# A nanobody against a Clostridium DUF1828 protein

The target is a DUF1828 domain-containing protein from Clostridium, and the sequence used may be just one of its domains. The binding site combines strands and loops, with hydrophobic, polar and charged side chains close together. The binder is a nanobody of 126 residues, numbered sequentially along the chain rather than by an antibody scheme.

Target sequence: MEIKFNGQNCNIIFSKYENGNTEFKIYDENGKAILSPTVDIGYKMNKEYVTLKNRDMTDSLGKELQEAGVLLKKMDSVTLEHSGALSIYILTDKARENL

Starting nanobody: QVQLQESGGGLVQAGGSLTLSCAVSGLTSSVSTAGWFRQAPGKEREFVAAITKFGVVAYYTDSVKGRFTISRDNAKNTVFLQMNSLKPEDTAVYYCAAILPRDGLLSVKAKDYDYWGQGTQVTVSS

The two are predicted to dock like this:
């Protein structure tokens, strides 16, 4: 899936964690890995959901991926024993074509 | 004030099925994580299943996986537990429980649940 991310043309490649949860990674035009934005919370979710690594309180990564047409909207927030709140997003219809 | 009211308990034969319901009243935003605990006579209350506010995550204790399904209907403020392939060891009082609206805490510990129902008896005969 081709997107514009941080002003650059990038590709998103979807895969699965061991439990079947959806994972994706972002690559530059030359195929070099830029970012692995997803995390596996250890609980099974439907394939249309992803959990983002959250590095700050503003969910700025999630907003950028919504603007890029990857994420449709934030669906839930979950807290694990040893982490802060993590945001769960639903993928856009276009992104789901790559699952 | 949040109130939880269970229904659907009763007597059923081993291998049978039962559906428990939990009606949530009070706070219009509903609670975040909601779930079920159970307590057999002489035992501590144990976690059975829980589901996050929007149903994105549902999780279970190992002994009920594949047999029990938790779901919720937020329009009706109701949480359900579908119990299939029931065994005599599933006999217990089943309690609905919920966590206040905050970051969707994922927990299997009774101490983390803020609201509790009065319980409904499930008895599985052999």
């Amino acid at each position: 899936m081709e997107i514009k991310f941080n002003g650059q043309n990038c590709n998103i490649i979807f895969s699965k964690y061991e439990n079947g949860n959806t994972e994706f990674k972002i690559y530059d035009e030359n195929g070099k890995a830029i970012l692995s934005p997803t995390v596996d919370i250890g609980y099974k979710m439907n394939k249309e959901y992803v959990t983002l690594k959250n590095r700050d309180m503003t969910d700025s990564l999630g907003k950028e991926l919504q603007e890029a047409g990857v994420l449709l909207k934030k669906m839930d927030s979950v807290t694990l024993e040893h982490s802060g709140a993590l945001s769960i997003y639903i993928l856009t219809d276009k992104a789901r074509e790559n699952l | 004030q949040v109130q939880l009211q269970e229904s659907g308990g009763g007597l059923v034969q081993a291998g049978g099925s039962l559906t428990l319901s939990c009606a949530v009243s009070g706070l219009t935003s509903s609670v975040s994580t909601a779930g079920w605990f159970r307590q057999a006579p002489g035992k501590e209350r144990e976690f059975v299943a829980a589901i996050t506010k929007f149903g994105v995550v549902a999780y279970y204790t190992d002994s009920v996986k594949g047999r029990f399904t938790i779901s919720r209907d937020n329009a009706k403020n109701t949480v359900f537990l579908q119990m299939n392939s029931l065994k005599p060891e599933d006999t217990a009082v089943y309690y609905c429980a919920a966590i206040l609206p905050r970051d969707g805490l994922l927990s299997v510990k009774a101490k983390d649940y803020d609201y509790w129902g009065q319980g409904t008896q499930v008895t599985v005969s052999s």

All structures and outcomes here are computed predictions, untested by experiment.

The nanobody's CDR2 loop faces the target's Tyr43, Met45, Tyr49, Asp76 and Ile88, while CDR3 runs along the target's Val78 to Glu81 and also reaches Tyr43. Each step changes the current lead, initially the starting nanobody, and is compared with it.

## The hydrophobic patch and the Thr79 loop

The first step, V57M in CDR2, makes predicted binding far weaker. The binder's Val57 rests against the target's Tyr43 and Met45, whereas the methionine variant has no reliable placement. Methionine is also nonpolar, so its greater length and flexibility may be the difficulty.

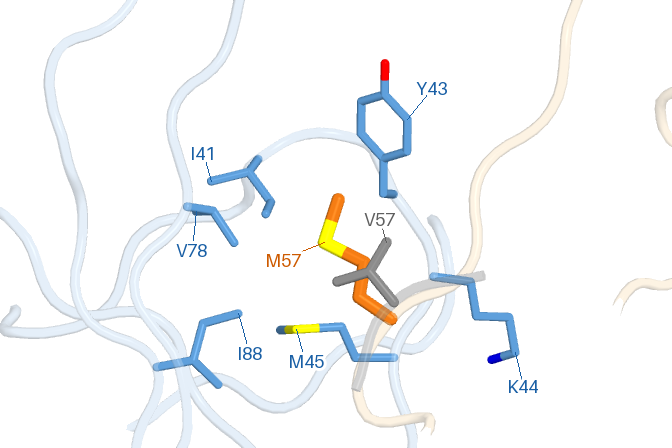
V57M near the target's Tyr43 and Met45, with the old side chain in gray, the new one in orange and target residues in blue. These views use one predicted model apiece and draw its polar contacts as dashes; the text goes by what most predictions agree on, which may be fewer bonds.

With V56E, next door, predicted affinity decreases sharply. The binder's Val56 nestles among the target's Met45, Tyr49 and Ile88, and the complex becomes uncertain with glutamate there. Burying a charge among such residues is usually costly.

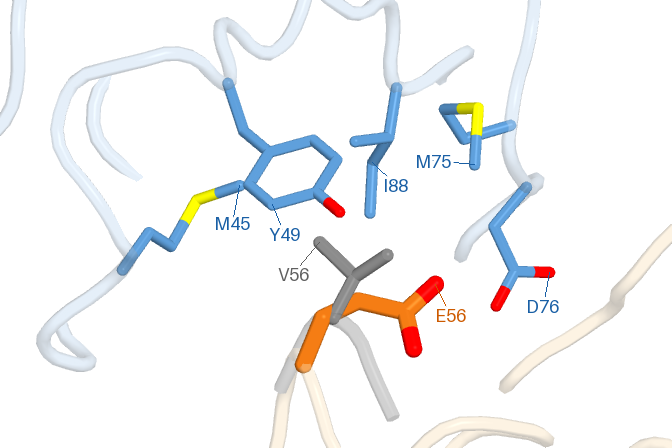
V56E with the target's Met45, Tyr49, Asp76 and Ile88.

Combining V57M with L106N in CDR3 is expected to hurt greatly. The binder's Leu106 normally lies against the target's Tyr43, Val78 and Leu80 and pairs its backbone with Thr79, but this variant yields no dependable arrangement. V57M is damaging alone, so the asparagine's own effect is unknown.

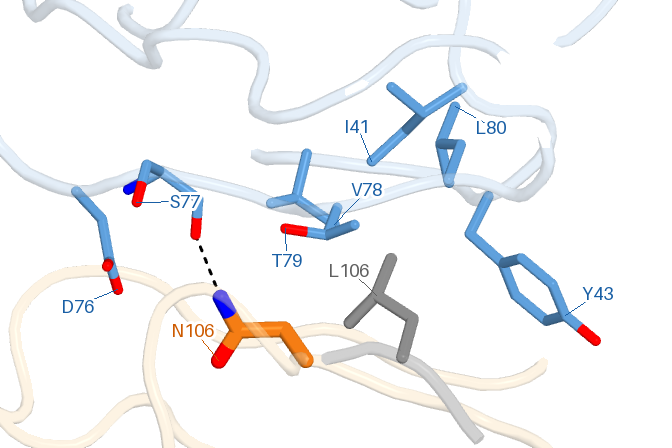
L106N with the target's Tyr43, Val78, Thr79 and Leu80.

After L105A, also in CDR3, the modelled interface deteriorates. The binder's Leu105 leans on the target's Thr79, which alanine hardly reaches. The backbone hydrogen bond from the binder's Leu106 to Thr79 also disappears, although the binder's Phe54 gains one to the target's Asp76.

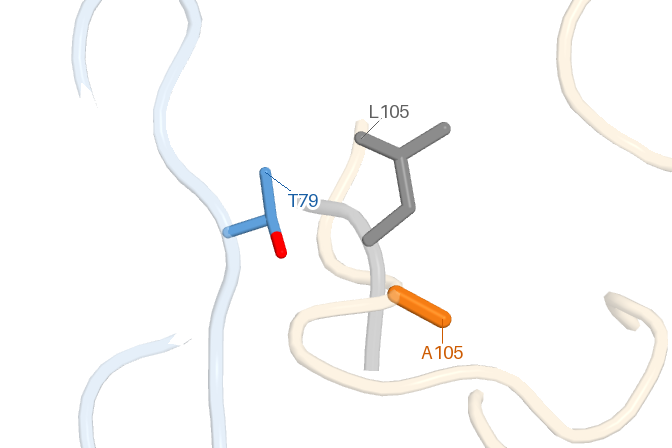
L105A beside the target's Thr79.

V56K makes predicted binding much weaker. The valine's fit against the target's Met45, Tyr49 and Ile88 gives way to an unresolved binding mode. Both charges fare badly here, which suggests a need for a compact nonpolar group.

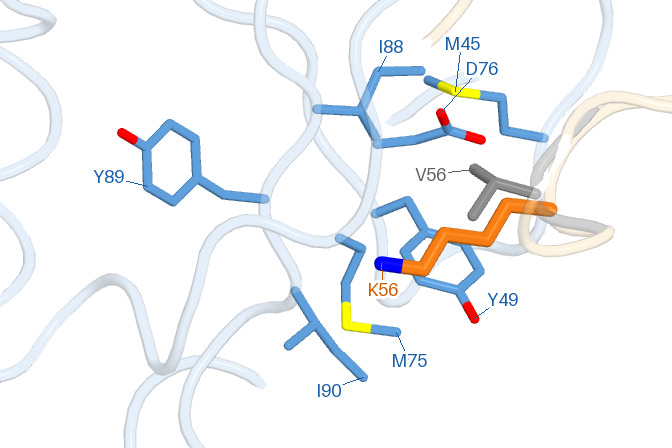
V56K laid onto the earlier design's pose, near the target's Met45, Tyr49 and Ile88.

L105K leaves predicted affinity about the same, and the current lead stays. Like alanine, lysine only grazes the target's Thr79, so that lost packing cannot by itself explain the alanine result. The neighboring backbone bond survives this time, and may be what matters.

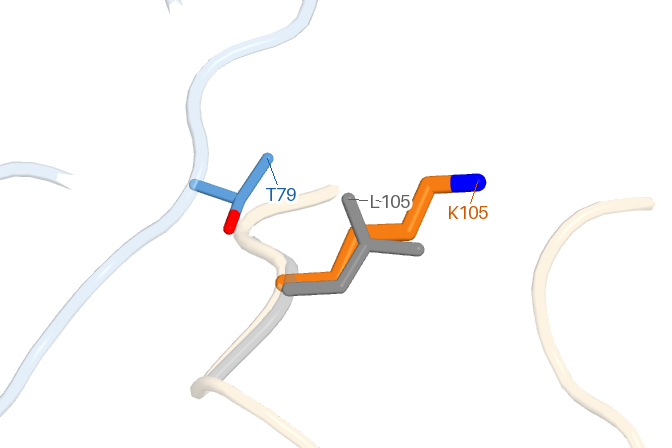
L105K beside the target's Thr79.

With V57E, the modelled interface deteriorates severely. No trustworthy complex replaces the one in which valine meets the target's Tyr43 and Met45. Glutamate and methionine both reach farther than valine, so this spot seems to suit a short, branched side chain.

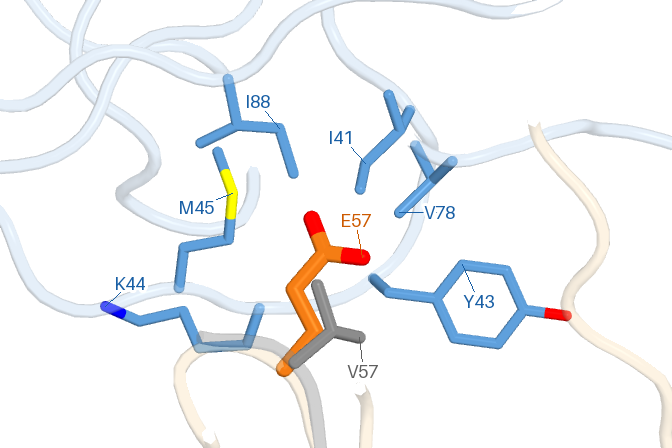
V57E laid onto the earlier design's pose, near the target's Tyr43 and Met45.

## Around Asp76 and the adjoining strand

When F54Y accompanies V57M in CDR2, predicted affinity decreases steeply. The binder's Phe54 sits against the target's Asp76 and Val57 against Tyr43 and Met45, but the variant cannot be positioned with confidence. The methionine could account for this, leaving tyrosine unjudged.

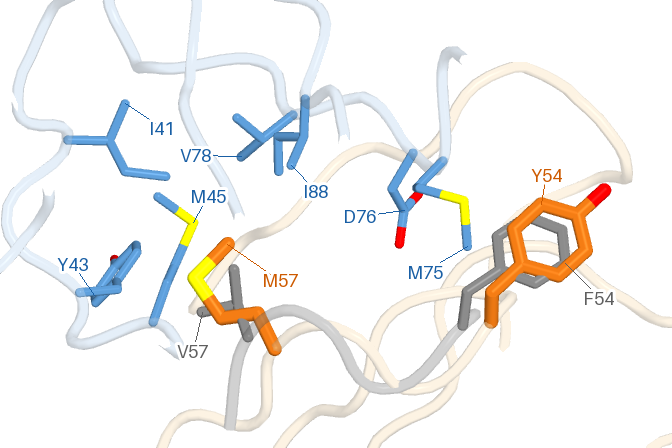
F54Y and V57M with the target's Tyr43, Met45 and Asp76.

Together, G104N and V108P in CDR3 leave the modelled interface about as good as before, and neither is kept. The binder's Gly104 only brushes the target, whereas asparagine hydrogen-bonds to Asp76 and the Ser77 backbone and pairs its own backbone with Thr79. Position 108 makes no lasting contact either way. The binder's Phe54 also gains a backbone bond to Asp76, and its Val57 reaches the target's Ile41. The contacts do not explain why these additions bring no benefit.

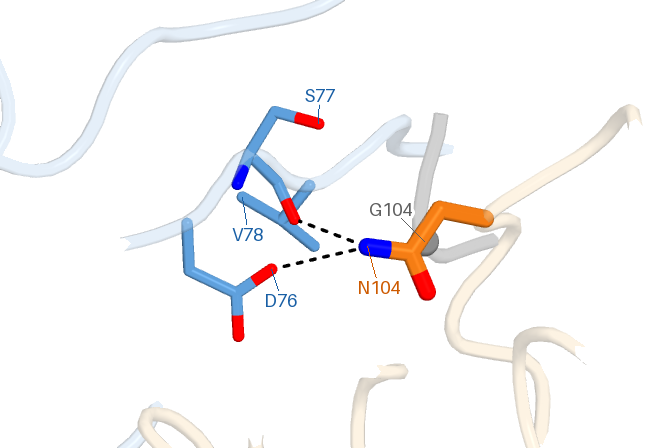
G104N with the target's Asp76, Ser77 and Val78.

T52E in CDR2 is expected to hurt badly. The binder's Thr52 hydrogen-bonds to the target's Asp76, and with glutamate the docking becomes doubtful. Replacing a small hydroxyl donor with a longer acid probably sets like charges against each other.

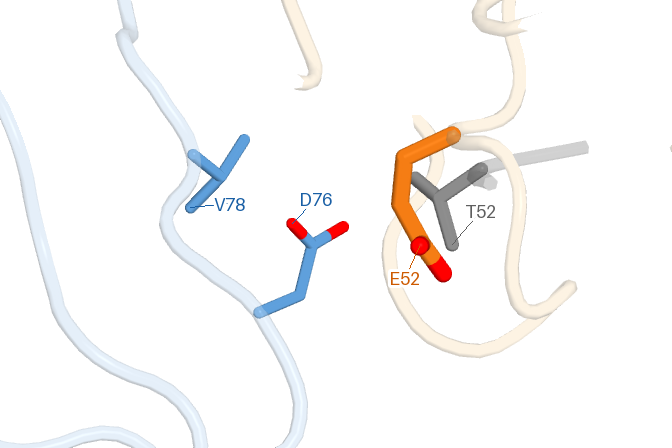
T52E with the target's Asp76 and Val78.

For V56W, predicted binding is far weaker. Valine fits among the target's Met45, Tyr49 and Ile88, but tryptophan gives no credible complex. Being hydrophobic is apparently not enough: every replacement tried here is larger than valine, and space may be tight.

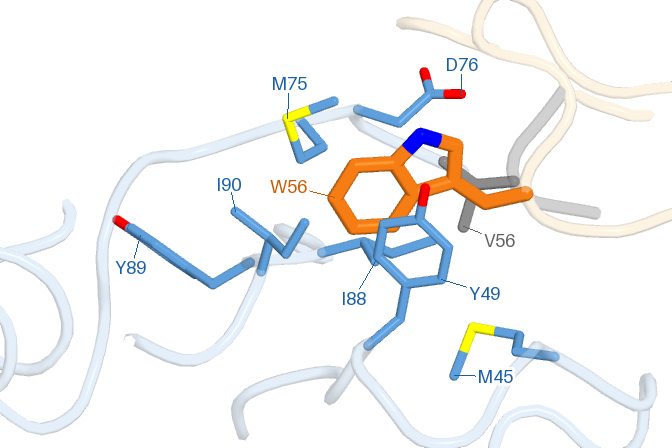
V56W laid onto the earlier design's pose, near the target's Met45, Tyr49 and Ile88.

With F54G and G104N, predicted affinity increases greatly, and this variant becomes the current lead. Where the phenylalanine pressed on the target's Asp76, the binder's Gly54 offers a backbone hydrogen bond, and its Val56 adds another. In place of glycine's glancing contact, the binder's Asn104 bonds to Asp76, rests on Val78 and links to the backbone of Ser77 and Thr79.

Removing the ring may let CDR2 close around the carboxylate, a natural partner for backbone NH groups. G104N brought no gain alongside V108P, which hints that Gly54 matters, but neither change is tested alone.

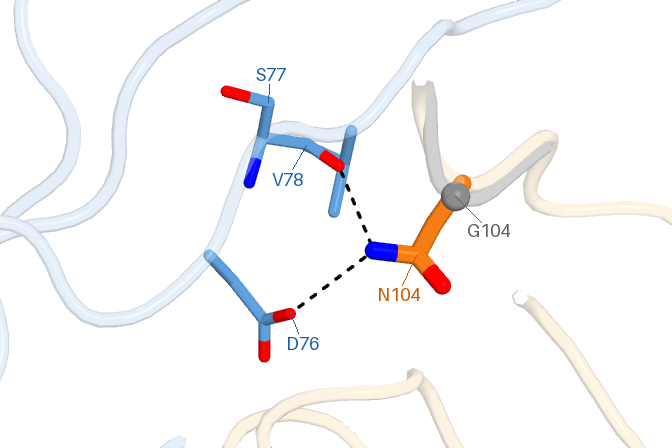
G104N with the target's Asp76, Ser77 and Val78.

N104H makes no appreciable difference to predicted binding, so asparagine stays. Histidine gives up the hydrogen bonds to the target's Asp76 and Ser77, but lies against Ser77 and Val78 and keeps the backbone bond to Thr79. The binder also loses Leu105's contact with Thr79 and Lys109's salt bridge to the target's Glu81. Ring packing may compensate, though the contacts leave this unclear.

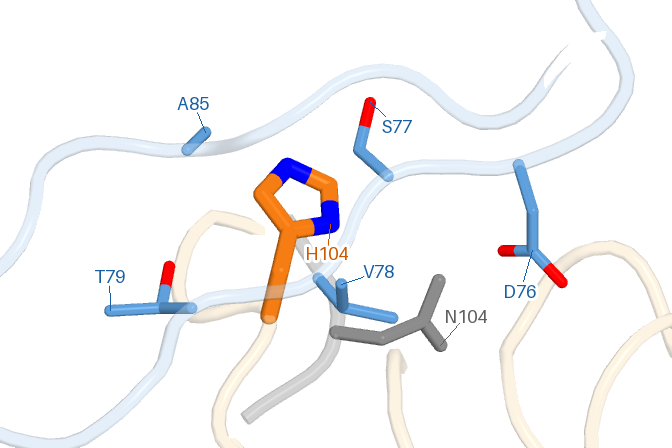
N104H with the target's Asp76, Ser77, Val78 and Thr79.

Under G54V and K109R, the modelled interface deteriorates. The binder's Val54 merely touches the target's Asp76 where glycine hydrogen-bonded, and its Val56 loses both its bond to Asp76 and its contact with Met45. In CDR3, Arg109 preserves the salt bridge to the target's Glu81 and adds packing. Valine is thus the likelier cause, consistent with a side chain at 54 obstructing the loop, though it is not isolated.

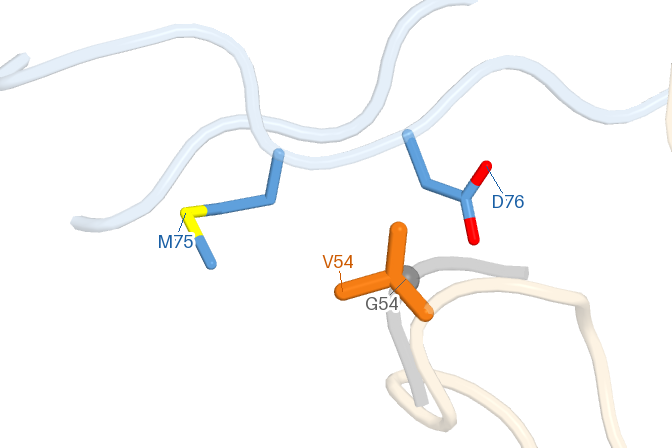
G54V with the target's Met75 and Asp76.

T52S in CDR2 with D103R in CDR3 makes predicted binding stronger, and both pass into the current lead. Serine retains the hydroxyl and its hydrogen bond to the target's Asp76. The binder's Asp103 lay against the target's Ser77 and Ala85, whereas Arg103 bonds through its backbone to Thr79. The binder's Leu105 now meets the target's Leu80, while Asn104 loses its backbone pairing with Ser77. CDR3 may settle more comfortably, but the credit cannot be divided between the changes.

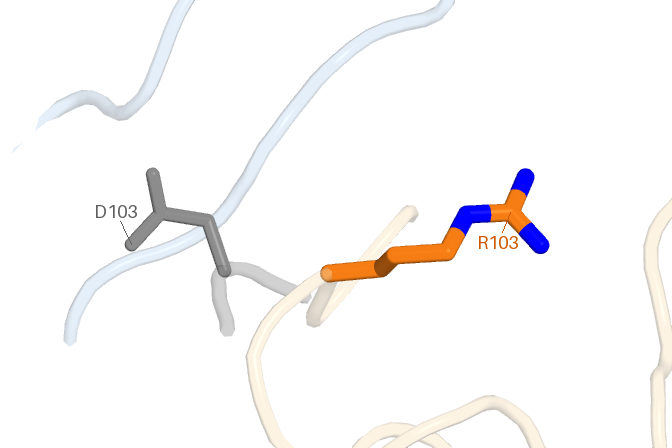
D103R with the old binder laid onto the new pose and no target residue close enough to draw.

## The Tyr43 face and the periphery

The CDR3 pair N104H and S107D is expected to hurt. Histidine keeps contact with the target's Val78 and Thr79 but drops asparagine's bonds to Asp76 and Ser77, while the binder's residue 107 skims the target's Tyr43 before and after. The binder's Arg103, Leu105 and Lys109 lose their links to Thr79, Leu80 and Glu81, respectively. N104H was neutral in an earlier lead, so the cause could be the aspartate, the new background or their combination.

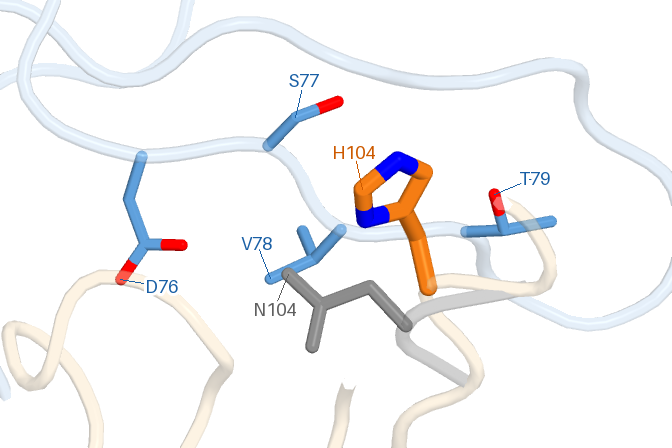
N104H with the target's Asp76, Ser77, Val78 and Thr79.

With L106F, the modelled interface improves, and the change joins the current lead. Phenylalanine keeps leucine's contacts with the target's Tyr43 and Val78 and the backbone bond to Thr79, but no longer touches Leu80. Its broad ring plausibly covers this partly aromatic surface better.

Neighboring binder residues adjust. Val57 reaches the target's Ile41, Val56 leaves Ile88, Arg103 loses its bond to Thr79, and Asn104 exchanges its bond to Asp76 for another to Ser77.

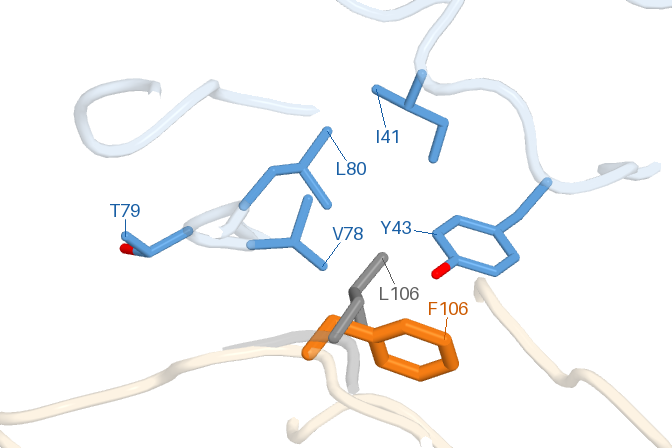
L106F with the target's Ile41, Tyr43, Val78, Thr79 and Leu80.

S30L in CDR1 and A110P in CDR3 leave predicted affinity essentially unchanged, and are not adopted. Neither position makes a persistent contact with the target before or after, which probably explains the indifference.

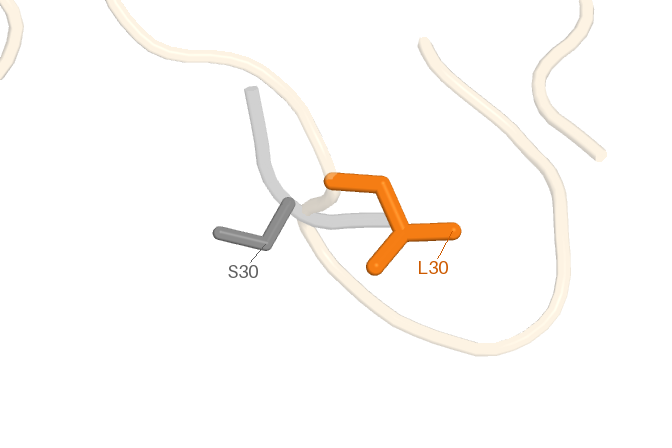
S30L, with no target residue close enough to draw.

After Y59V in CDR2 and R103E in CDR3, predicted binding is weaker. The binder's Val59 still touches the target's Tyr43, though it has less surface to offer than tyrosine. Glu103 makes a backbone bond to the target's Thr79, which arginine only brushed, but the binder's Asn104 loses its bonds to Ser77 and Leu105 parts from Leu80. Either the missing ring or the reversed charge could be responsible.

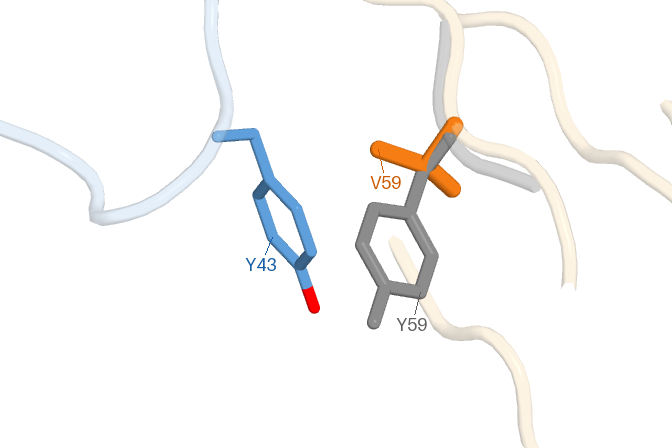
Y59V beside the target's Tyr43.

## The whole interface

The best design overall carries T52S, F54G, D103R, G104N and L106F. Its predicted binding is far stronger than that of the starting nanobody, and its interface is modelled with confidence.

Final nanobody: QVQLQESGGGLVQAGGSLTLSCAVSGLTSSVSTAGWFRQAPGKEREFVAAISKGGVVAYYTDSVKGRFTISRDNAKNTVFLQMNSLKPEDTAVYYCAAILPRRNLFSVKAKDYDYWGQGTQVTVSS

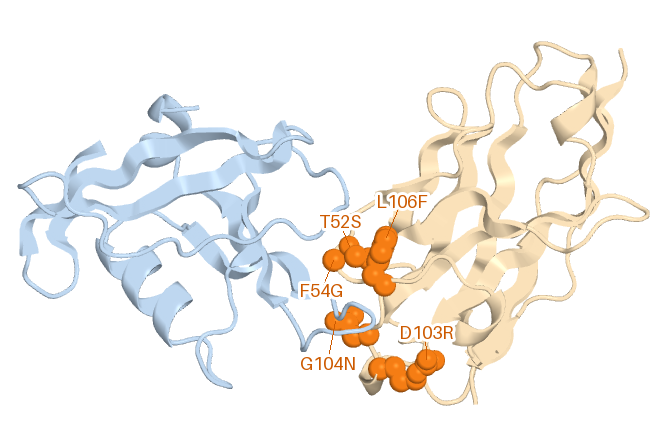
The final complex, with the target in pale blue, the binder in pale orange and side chains that differ from the start as orange spheres.

Around the target's Asp76, the predictions favor small residues and hydrogen-bond donors: a hydroxyl at binder position 52 and glycine at 54, with the backbone of residues 54 to 56 bonding to the carboxylate. On the hydrophobic patch formed by the target's Ile41, Tyr43, Met45 and Tyr49, they favor compact valines at binder positions 56 and 57. The target's Tyr43 also receives the binder's Tyr59 and Phe106, and the ring at 106 is the one gain traced to a single change.

Along the target's Ser77 to Glu81, the favored CDR3 pairs its backbone with Thr79 through positions 104 and 106. It offers asparagine at 104 to Ser77, leucine at 105 to Leu80 and a positive charge at 109 to Glu81, although histidine at 104 and lysine at 105 are each tolerated in an earlier lead.

The predictions argue most clearly against longer, bulkier or charged side chains at binder positions 56 and 57, glutamate at 52 and alanine at 105. More tentatively, they disfavor a side chain at 54 and acidic residues at 103 and 107.